The target is a toxin of the RelE/ParE family, from a type II toxin-antitoxin system in Bacillaceae; the binder is a 94-residue minibinder.

Target sequence: MEIKSNNDYEVIWIDRARIKLAEMSKFNIDPNLVFRRSLSLLSKDPKKVAYDLVNTDNDVGYEFNGYYWILINNVIVIYEVLDNENKVLVDASFFANTAWAHYVFWHIEPEDWDDIKF

Starting binder sequence: NLPGNLTVDELFPVPKIVVKAIKALVKAIKSGKIPKKTLRKATEAVKKVVQAIIKQLNEKPEEEKTDEEQALLDGFNWFEPILNILLEILKKSQ

Computed backbone of the complex, before any changes:
Amino acid sequence: MEIKSNNDYEVIWIDRARIKLAEMSKFNIDPNLVFRRSLSLLSKDPKKVAYDLVNTDNDVGYEFNGYYWILINNVIVIYEVLDNENKVLVDASFFANTAWAHYVFWHIEPEDWDDIKF
Amino acid sequence: NLPGNLTVDELFPVPKIVVKAIKALVKAIKSGKIPKKTLRKATEAVKKVVQAIIKQLNEKPEEEKTDEEQALLDGFNWFEPILNILLEILKKSQ
Repeated sequence: MEIKSNNDYEVIWIDRARIKLAEMSKFNIDPNLVFRRSLSLLSKDPKKVAYDLVNTDNDVGYEFNGYYWILINNVIVIYEVLDNENKVLVDASFFANTAWAHYVFWHIEPEDWDDIKF
Repeated sequence: NLPGNLTVDELFPVPKIVVKAIKALVKAIKSGKIPKKTLRKATEAVKKVVQAIIKQLNEKPEEEKTDEEQALLDGFNWFEPILNILLEILKKSQ
């Protein structure tokens, strides 16, 4: 039986992830909104709110294998939970509407996707 | 038919379930071992659930939604196009 204090997790974006988020303003993304919502969503029960763990063979994506991920306002947010420190580290963020994200998070191959228009 | 008027608490675990369902569908499509008609019907069933939830969440104006409600809507709005991709893949491979 685990005793949970009323402490929220401290949500910390590493510099790389925060810079990448800021760059997404070019996709009509409000970076401040995404950041604020990540604090609200990930501070309570970050393992419960996750969609899944990253699991991919992609050259860029596999460095995040085993990390949690969710979507906030078209931004994929990749994070780890440091229970011993009561912290969530946001390690990476990516714009969701890309062929890379479809492959990394859904395993949809580019050749299966190339002829399909949205 | 889908349940109507789900609360936020009842909806909160659903994105994880849908993600697992979509991943299972992708794996099944790639395996080539399941009839395409079966996969198309399963994909359409998941899509209908997603669409019903999107419709429910859109009944409240965006400015009236909580962060939790908007996060739910963001997720389901991403799942629907993914399910459409799967349906197109199933058409192309007959």

Every structure and outcome below is computed, not measured, so experiments could tell a different story.

The first step makes two changes to the starting design: Phe12 to Leu on helix 1 and Pro81 to Gln on helix 3. Together they are predicted to stabilize the complex, and the pair becomes the incumbent. Phe12 rests against the target's Val49, whereas Leu12 sits against the target's Lys48. Neither Pro81 nor Gln81 holds a lasting contact, and two contacts near the end of helix 3, from Glu88 and Lys92, disappear. The contacts do not explain the gain, and it cannot be assigned to either change.

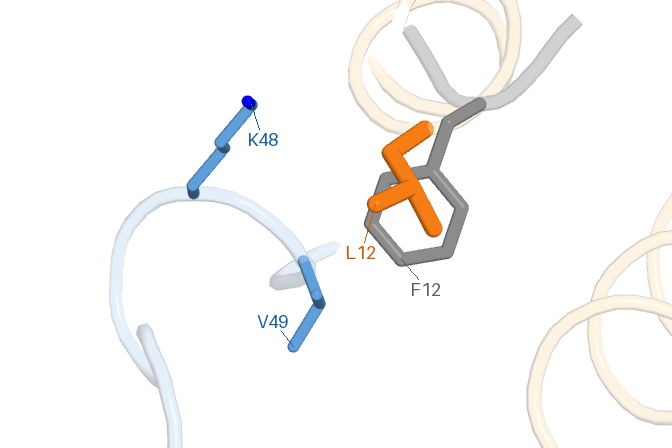
Phe12 to Leu, with the old side chain gray, the new one orange, and the target's Lys48 and Val49 blue. Here and below, any dashes link polar atoms that lie close in one sampled model; some don't hold up in repeat predictions, and the text doesn't count them.

Next come Lys23 to Tyr on helix 1 and Asp74 to Gly on helix 3. The pair is predicted to leave stability about where it was, so the incumbent stays. Lys23 forms a salt bridge with the target's Asp52; Tyr23 instead lies against Asp52, Trp106 and His107 and hydrogen-bonds to the backbone of Phe105. Asp74 gives up a salt bridge with the target's Arg37 and a hydrogen bond to the backbone of Asn73, and Gly74 replaces neither. The new aromatic contacts may offset the lost polar ones.

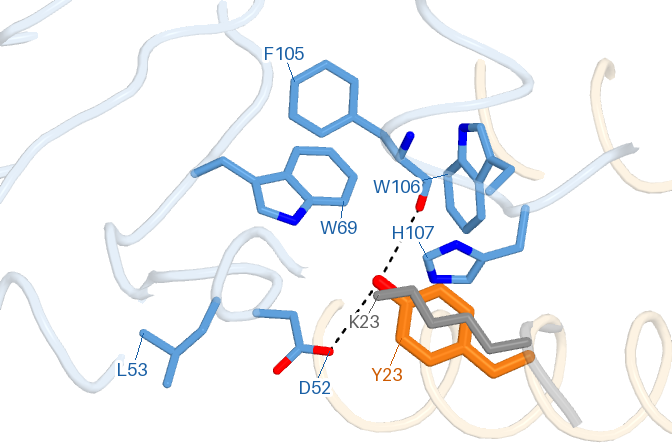
Lys23 to Tyr, shown with the target's Asp52, Leu53, Trp69, Phe105, Trp106 and His107.

The third step combines Val26 to Thr on helix 1 with Glu88 to Asp on helix 3. This combination is predicted to stabilize the complex and is carried forward. Val26 touches the target's His107 and Ile108. Thr26 keeps His107, lets go of Ile108, and adds a side-chain hydrogen bond to the backbone of Trp106. Residue 88 has no lasting contact in either form. The hydrogen bond, which valine's side chain cannot make, is a plausible source of the gain, though the changes were not tested apart.

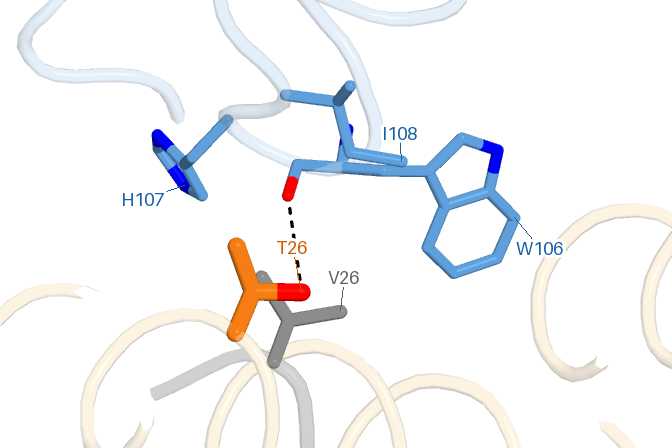
Val26 to Thr, shown with the target's Trp106, His107 and Ile108.

Then a single change on helix 3, Gln70 to Phe. Predicted stability barely moves, and the incumbent holds its place. Gln70 lies against the target's Arg37, and so does Phe70. The larger aromatic ring finds no additional partner, which may be why it brings no benefit.

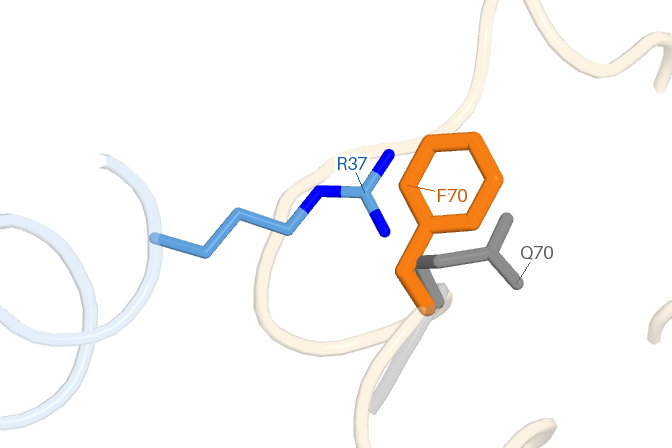
Gln70 to Phe, shown with the target's Arg37.

Lys16 to Thr on helix 1 and Trp78 to Tyr on helix 3 are tried together. This time the changes are predicted to destabilize the complex, and they are dropped. Trp78 fills a pocket lined by the target's Trp69, Leu71, Ile76, Ala96, Phe105 and Trp106. Tyr78 keeps only Leu71, Ala96 and Trp106, adding a hydrogen bond to Trp106. Thr16 swaps a backbone-to-backbone hydrogen bond with Tyr51 for one from its side chain to Tyr51's backbone, and loses contact with Asp52. The smaller ring at 78 probably fills the pocket less well, but the pair does not isolate that effect.

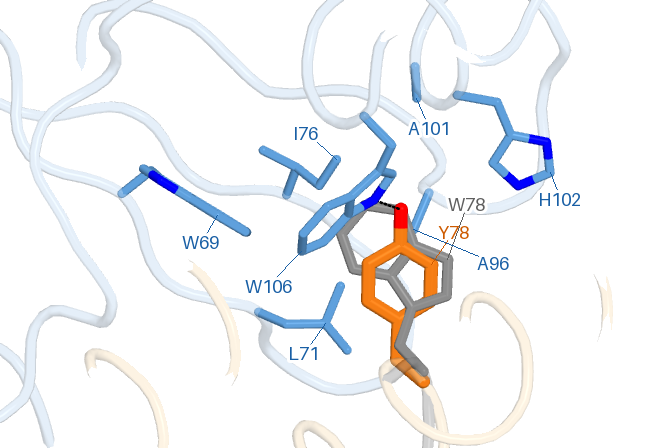
Trp78 to Tyr, shown with the target's Trp69, Leu71, Ile76, Ala96, Ala101, His102 and Trp106.

The next step changes Ala71 to Leu, in the middle of helix 3. Alone, it is predicted to stabilize the complex, and it joins the incumbent. Ala71 reaches only the target's Leu41, while its backbone hydrogen-bonds to Tyr51. Leu71 keeps both and extends to Val49, Tyr51 and Ile70. A larger nonpolar side chain likely suits this mostly nonpolar patch.

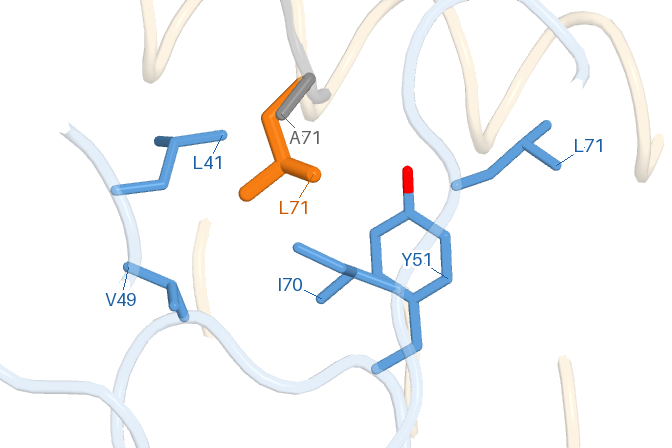
Ala71 to Leu, shown with the target's Leu41, Val49, Tyr51, Ile70 and Leu71.

Two changes on helix 1 follow: Asp9 to Glu and Lys16 to Met. The computed result is a tie, so neither is kept. Glu9 preserves Asp9's salt bridge with the target's Lys48. Met16 retains the backbone hydrogen bond with Tyr51 and the contact with Asp52, and also touches Tyr51. With the charge at 9 and the backbone link at 16 both intact, little change is a reasonable result.

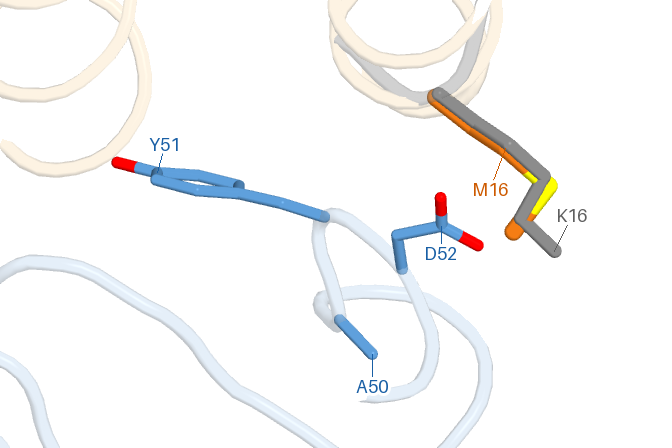
Lys16 to Met, shown with the target's Ala50, Tyr51 and Asp52.

On helix 3, Gln70 to Tyr is paired with Ile85 to Val. The model sees no real difference, and the incumbent remains. Tyr70 rests against the target's Arg37, just as Gln70 does. Ile85 touches Trp113, while the shorter Val85 touches Ile108 instead. One nonpolar contact has replaced another, which may explain the even result.

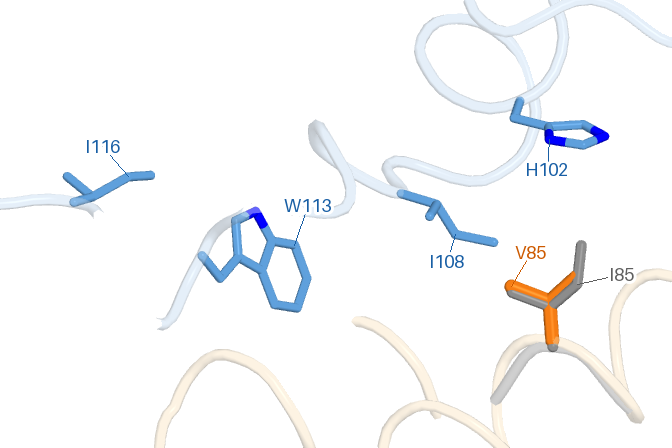
Ile85 to Val, shown with the target's His102, Ile108, Trp113 and Ile116.

Back on helix 1, the changes are Lys16 to Tyr and Lys20 to Gly. They are predicted neither to stabilize nor to destabilize the complex, and they go no further. Tyr16 keeps the backbone hydrogen bond with the target's Tyr51 and the contact with Asp52. Gly20 loses Lys20's salt bridge with Asp52, but the binder's Lys23 forms one with the same residue. That substitution of one lysine for another may cover the loss.

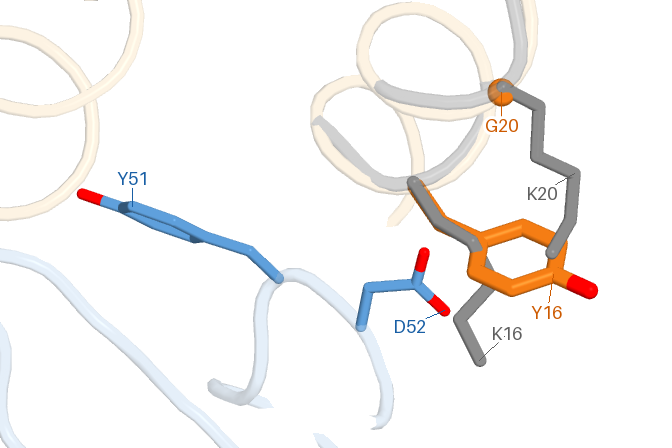
Lys16 to Tyr and Lys20 to Gly, shown with the target's Tyr51 and Asp52.

Asp9 to Gly is tested by itself near the start of helix 1. Predicted stability stays level, and the incumbent is unchanged. Asp9 makes a salt bridge with the target's Lys48; Gly9 has no side chain to make one and holds no lasting contact. This salt bridge seems to add little to the predicted binding.

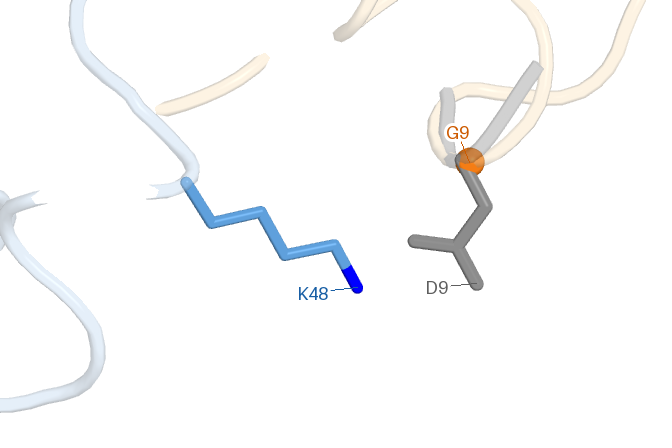
Asp9 to Gly, shown with the target's Lys48.

Asp9 to Glu returns, now with Lys20 to Gln, also on helix 1. Again the prediction is flat, and the changes are set aside. Glu9 maintains the salt bridge with the target's Lys48. Gln20, which is uncharged, cannot replace Lys20's salt bridge with Asp52 and only grazes that residue. As with glycine at 20, losing this charge appears to cost little.

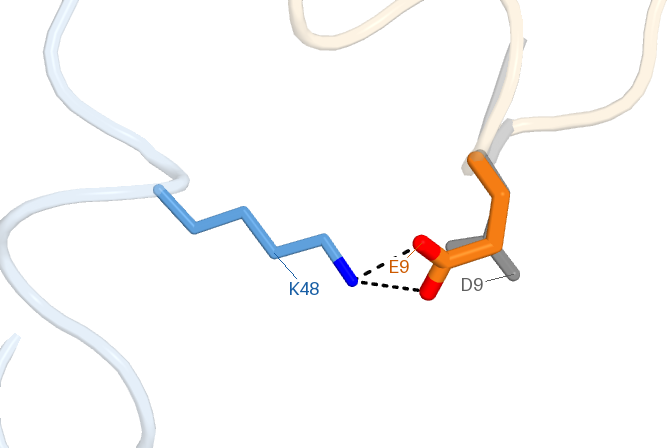
Asp9 to Glu, shown with the target's Lys48.

The next pair is Ile22 to Phe on helix 1 and Trp78 to Ser on helix 3. It is predicted to destabilize the complex by a large margin, and the incumbent stands. Phe22 still rests against the target's Trp106, as Ile22 does. Ser78, however, abandons most of the pocket that Trp78 fills, just brushing Leu71 and Trp106. Contacts made by Lys16 and Lys30 on helix 1 vanish too. The small, polar serine probably leaves the pocket poorly filled, although Phe22 could also contribute.

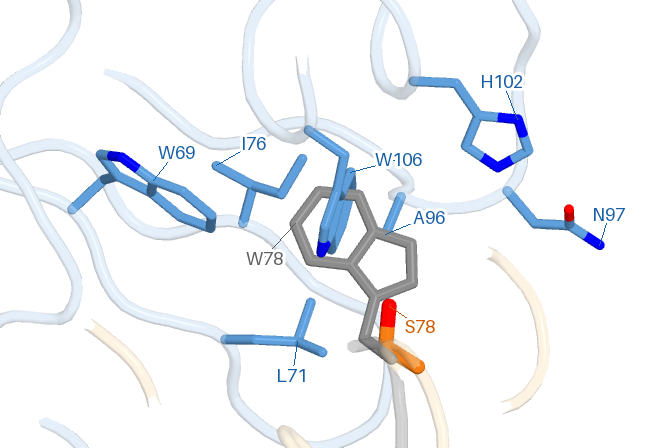
Trp78 to Ser, shown with the target's Trp69, Leu71, Ile76, Ala96, Asn97, His102 and Trp106.

Leu71 to Arg puts a charge in the middle of helix 3. By itself, it is predicted to destabilize the complex, so Leu71 stays. Arg71 still touches the target's Leu41, Val49 and Tyr51, and gains a side-chain hydrogen bond to the backbone of Val49, but it loses Ile70. Elsewhere, Asp9 and Leu12 let go of Lys48, and Lys16 loses its backbone hydrogen bond with Tyr51. A positive charge is likely a poor match for this largely nonpolar patch.

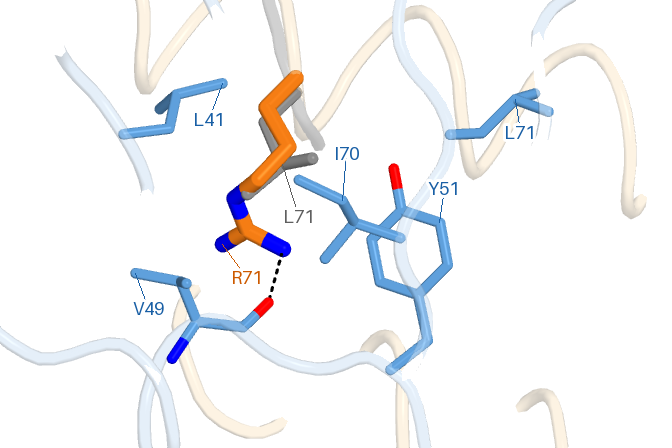
Leu71 to Arg, shown with the target's Leu41, Val49, Tyr51, Ile70 and Leu71.

Pro15 to Ala on helix 1 is joined by Gln81 to Lys on helix 3. Together they make no predicted difference, and the incumbent carries on. Pro15 rests against the target's Tyr51, which Ala15 hardly reaches. Lys81 loses Gln81's hydrogen bond with Asn97. Meanwhile Lys16 exchanges its contacts with Tyr51 and Asp52 for hydrogen bonds to the backbones of Lys48 and Ala50, and Lys23 forms a salt bridge with Asp52. These new polar contacts may make up for the losses.

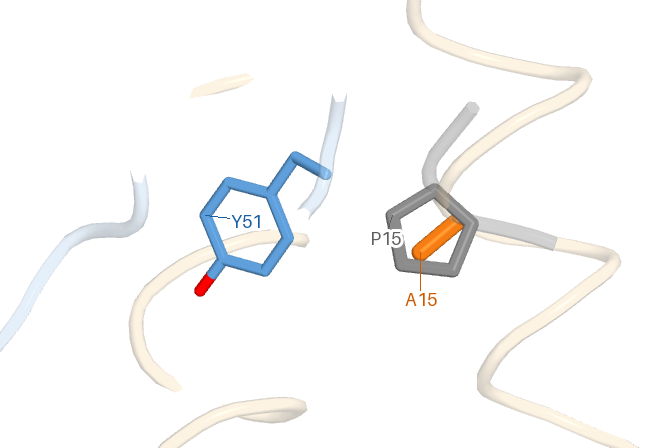
Pro15 to Ala, shown with the target's Tyr51.

Now Lys27 to Leu on helix 1 comes with Gln81 to Met on helix 3. The two are predicted to have no clear effect on stability, and neither is adopted. Lys27 has no lasting contact, while Leu27 settles against the target's His107. Met81 gives up the hydrogen bond with Asn97 for light touches on Asn97 and His102. The new contact at 27 may balance the loss at 81.

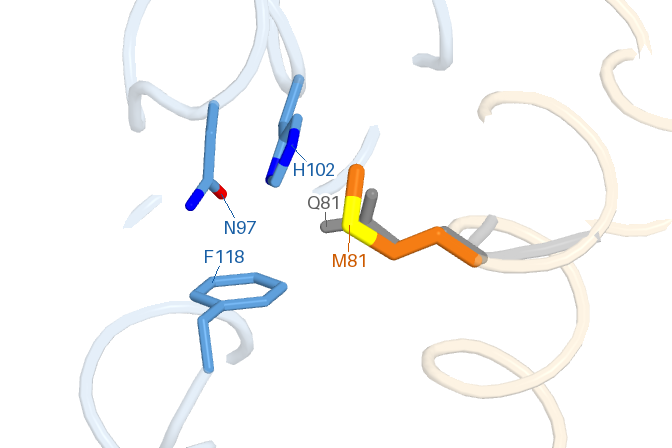
Gln81 to Met, shown with the target's Asn97, His102 and Phe118.

Lys16 to Arg on helix 1 and Ile89 to Leu on helix 3 form the next step. Here too the complex is predicted to be about equally stable, and the incumbent is retained. Arg16 keeps all of Lys16's contacts and adds a salt bridge with the target's Asp52. Leu89 keeps Asp112 and Trp113 and adds Ile116. Since Lys20 already pairs with Asp52, another positive charge there may be redundant.

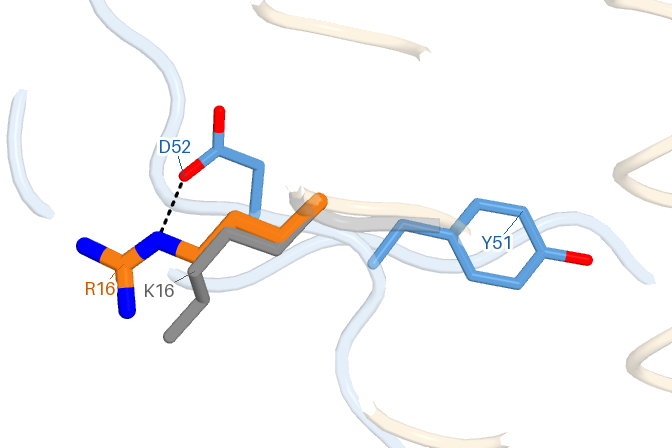
Lys16 to Arg, shown with the target's Tyr51 and Asp52.

Pro15 to Ala appears again, with Asn5 to Lys in the loop before helix 1. Once more predicted stability holds steady, and the changes are not carried forward. Neither Asn5 nor Lys5 has a lasting contact. Ala15 loses most of Pro15's contact with the target's Tyr51, and Lys16 again turns to the backbones of Lys48 and Ala50. The same rearrangement may again absorb the loss.

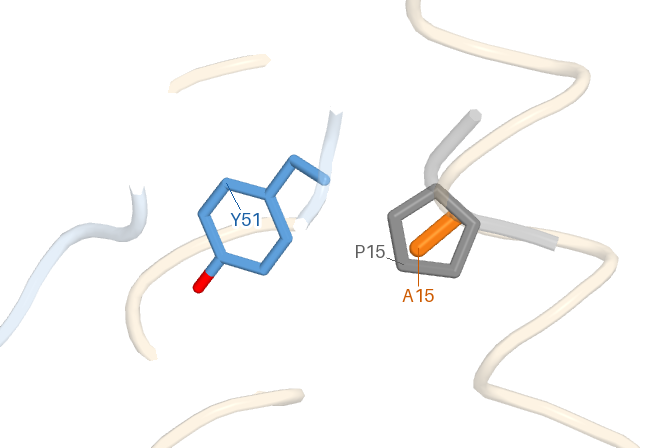
Pro15 to Ala, shown with the target's Tyr51.

Leu71 to Arg is then retried alongside Asp88 to Tyr, farther along helix 3. The pair is predicted to destabilize the complex, and the incumbent survives. Arg71 shows the same contacts as before, including the loss of the target's Ile70. Asp88 sits near Asp115, a like charge; Tyr88 removes that clash and rests against Asp115 and Ile116. Even so, the new contacts do not appear to offset the charge at 71.

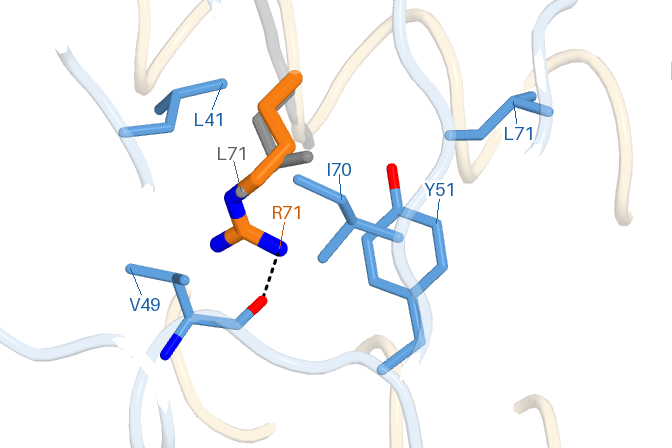
Leu71 to Arg, shown with the target's Leu41, Val49, Tyr51, Ile70 and Leu71.

The last step is Asp67 to Gly, at the start of the contacts made by helix 3. It is predicted to leave the complex about as stable as before, so Asp67 remains. Asp67 forms salt bridges with the target's Arg36 and Arg37, hydrogen-bonds to Ser40 and touches Leu41. Gly67 retains only faint contact with Arg37 and Leu41. The contacts alone do not explain why so visible a loss costs so little.

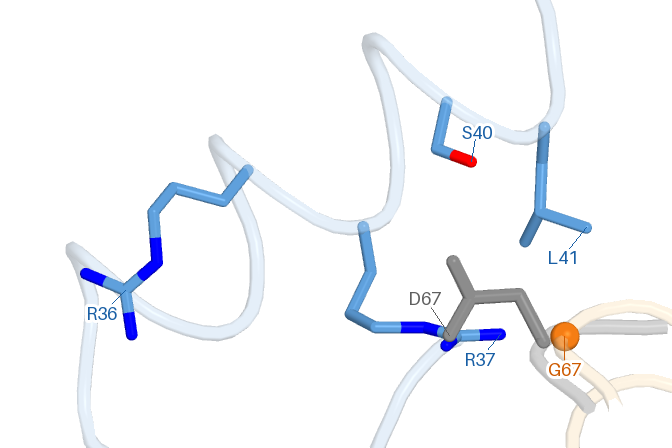
Asp67 to Gly, shown with the target's Arg36, Arg37, Ser40 and Leu41.

The overall best design therefore carries Leu12, Thr26, Leu71, Gln81 and Asp88, and it is predicted to be far more stable in complex than the starting design.

Final binder sequence: NLPGNLTVDELLPVPKIVVKAIKALTKAIKSGKIPKKTLRKATEAVKKVVQAIIKQLNEKPEEEKTDEEQLLLDGFNWFEQILNILLDILKKSQ

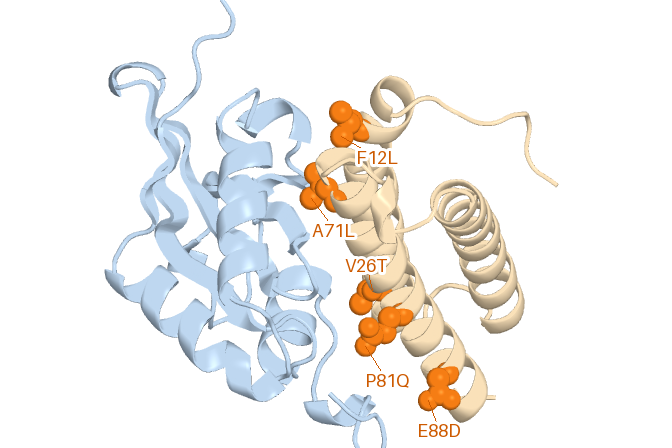
The whole final complex, with the target pale blue, the binder pale orange, and the side chains that differ from the start as orange spheres.

What this target wants from a binder, according to these predictions, is first of all a well-filled nonpolar surface beneath helix 3. Position 71 gives the clearest lesson: facing the target's Leu41, Val49, Tyr51 and Ile70, leucine is favored over alanine, and arginine is disfavored. Position 78 appears to need a large aromatic side chain, with tryptophan favored in the pocket around Trp69, Leu71, Ile76 and Trp106. Tyrosine and serine both came with losses there, though each was tested beside another change.

On helix 1, a small side chain that can hydrogen-bond to the backbone of Trp106 looks promising at position 26. Leucine at 12 also belongs to a favored combination, but its own share is unknown. The polar rim seems more forgiving. Charge at positions 9, 20 and 67 can be lost with little predicted cost, position 16 accepts varied side chains as long as other contacts hold, and larger aromatics at 70 bring no gain. The predictions thus favor spending design effort on the nonpolar center before adding salt bridges at the edge, and avoiding both charge at 71 and a small side chain at 78.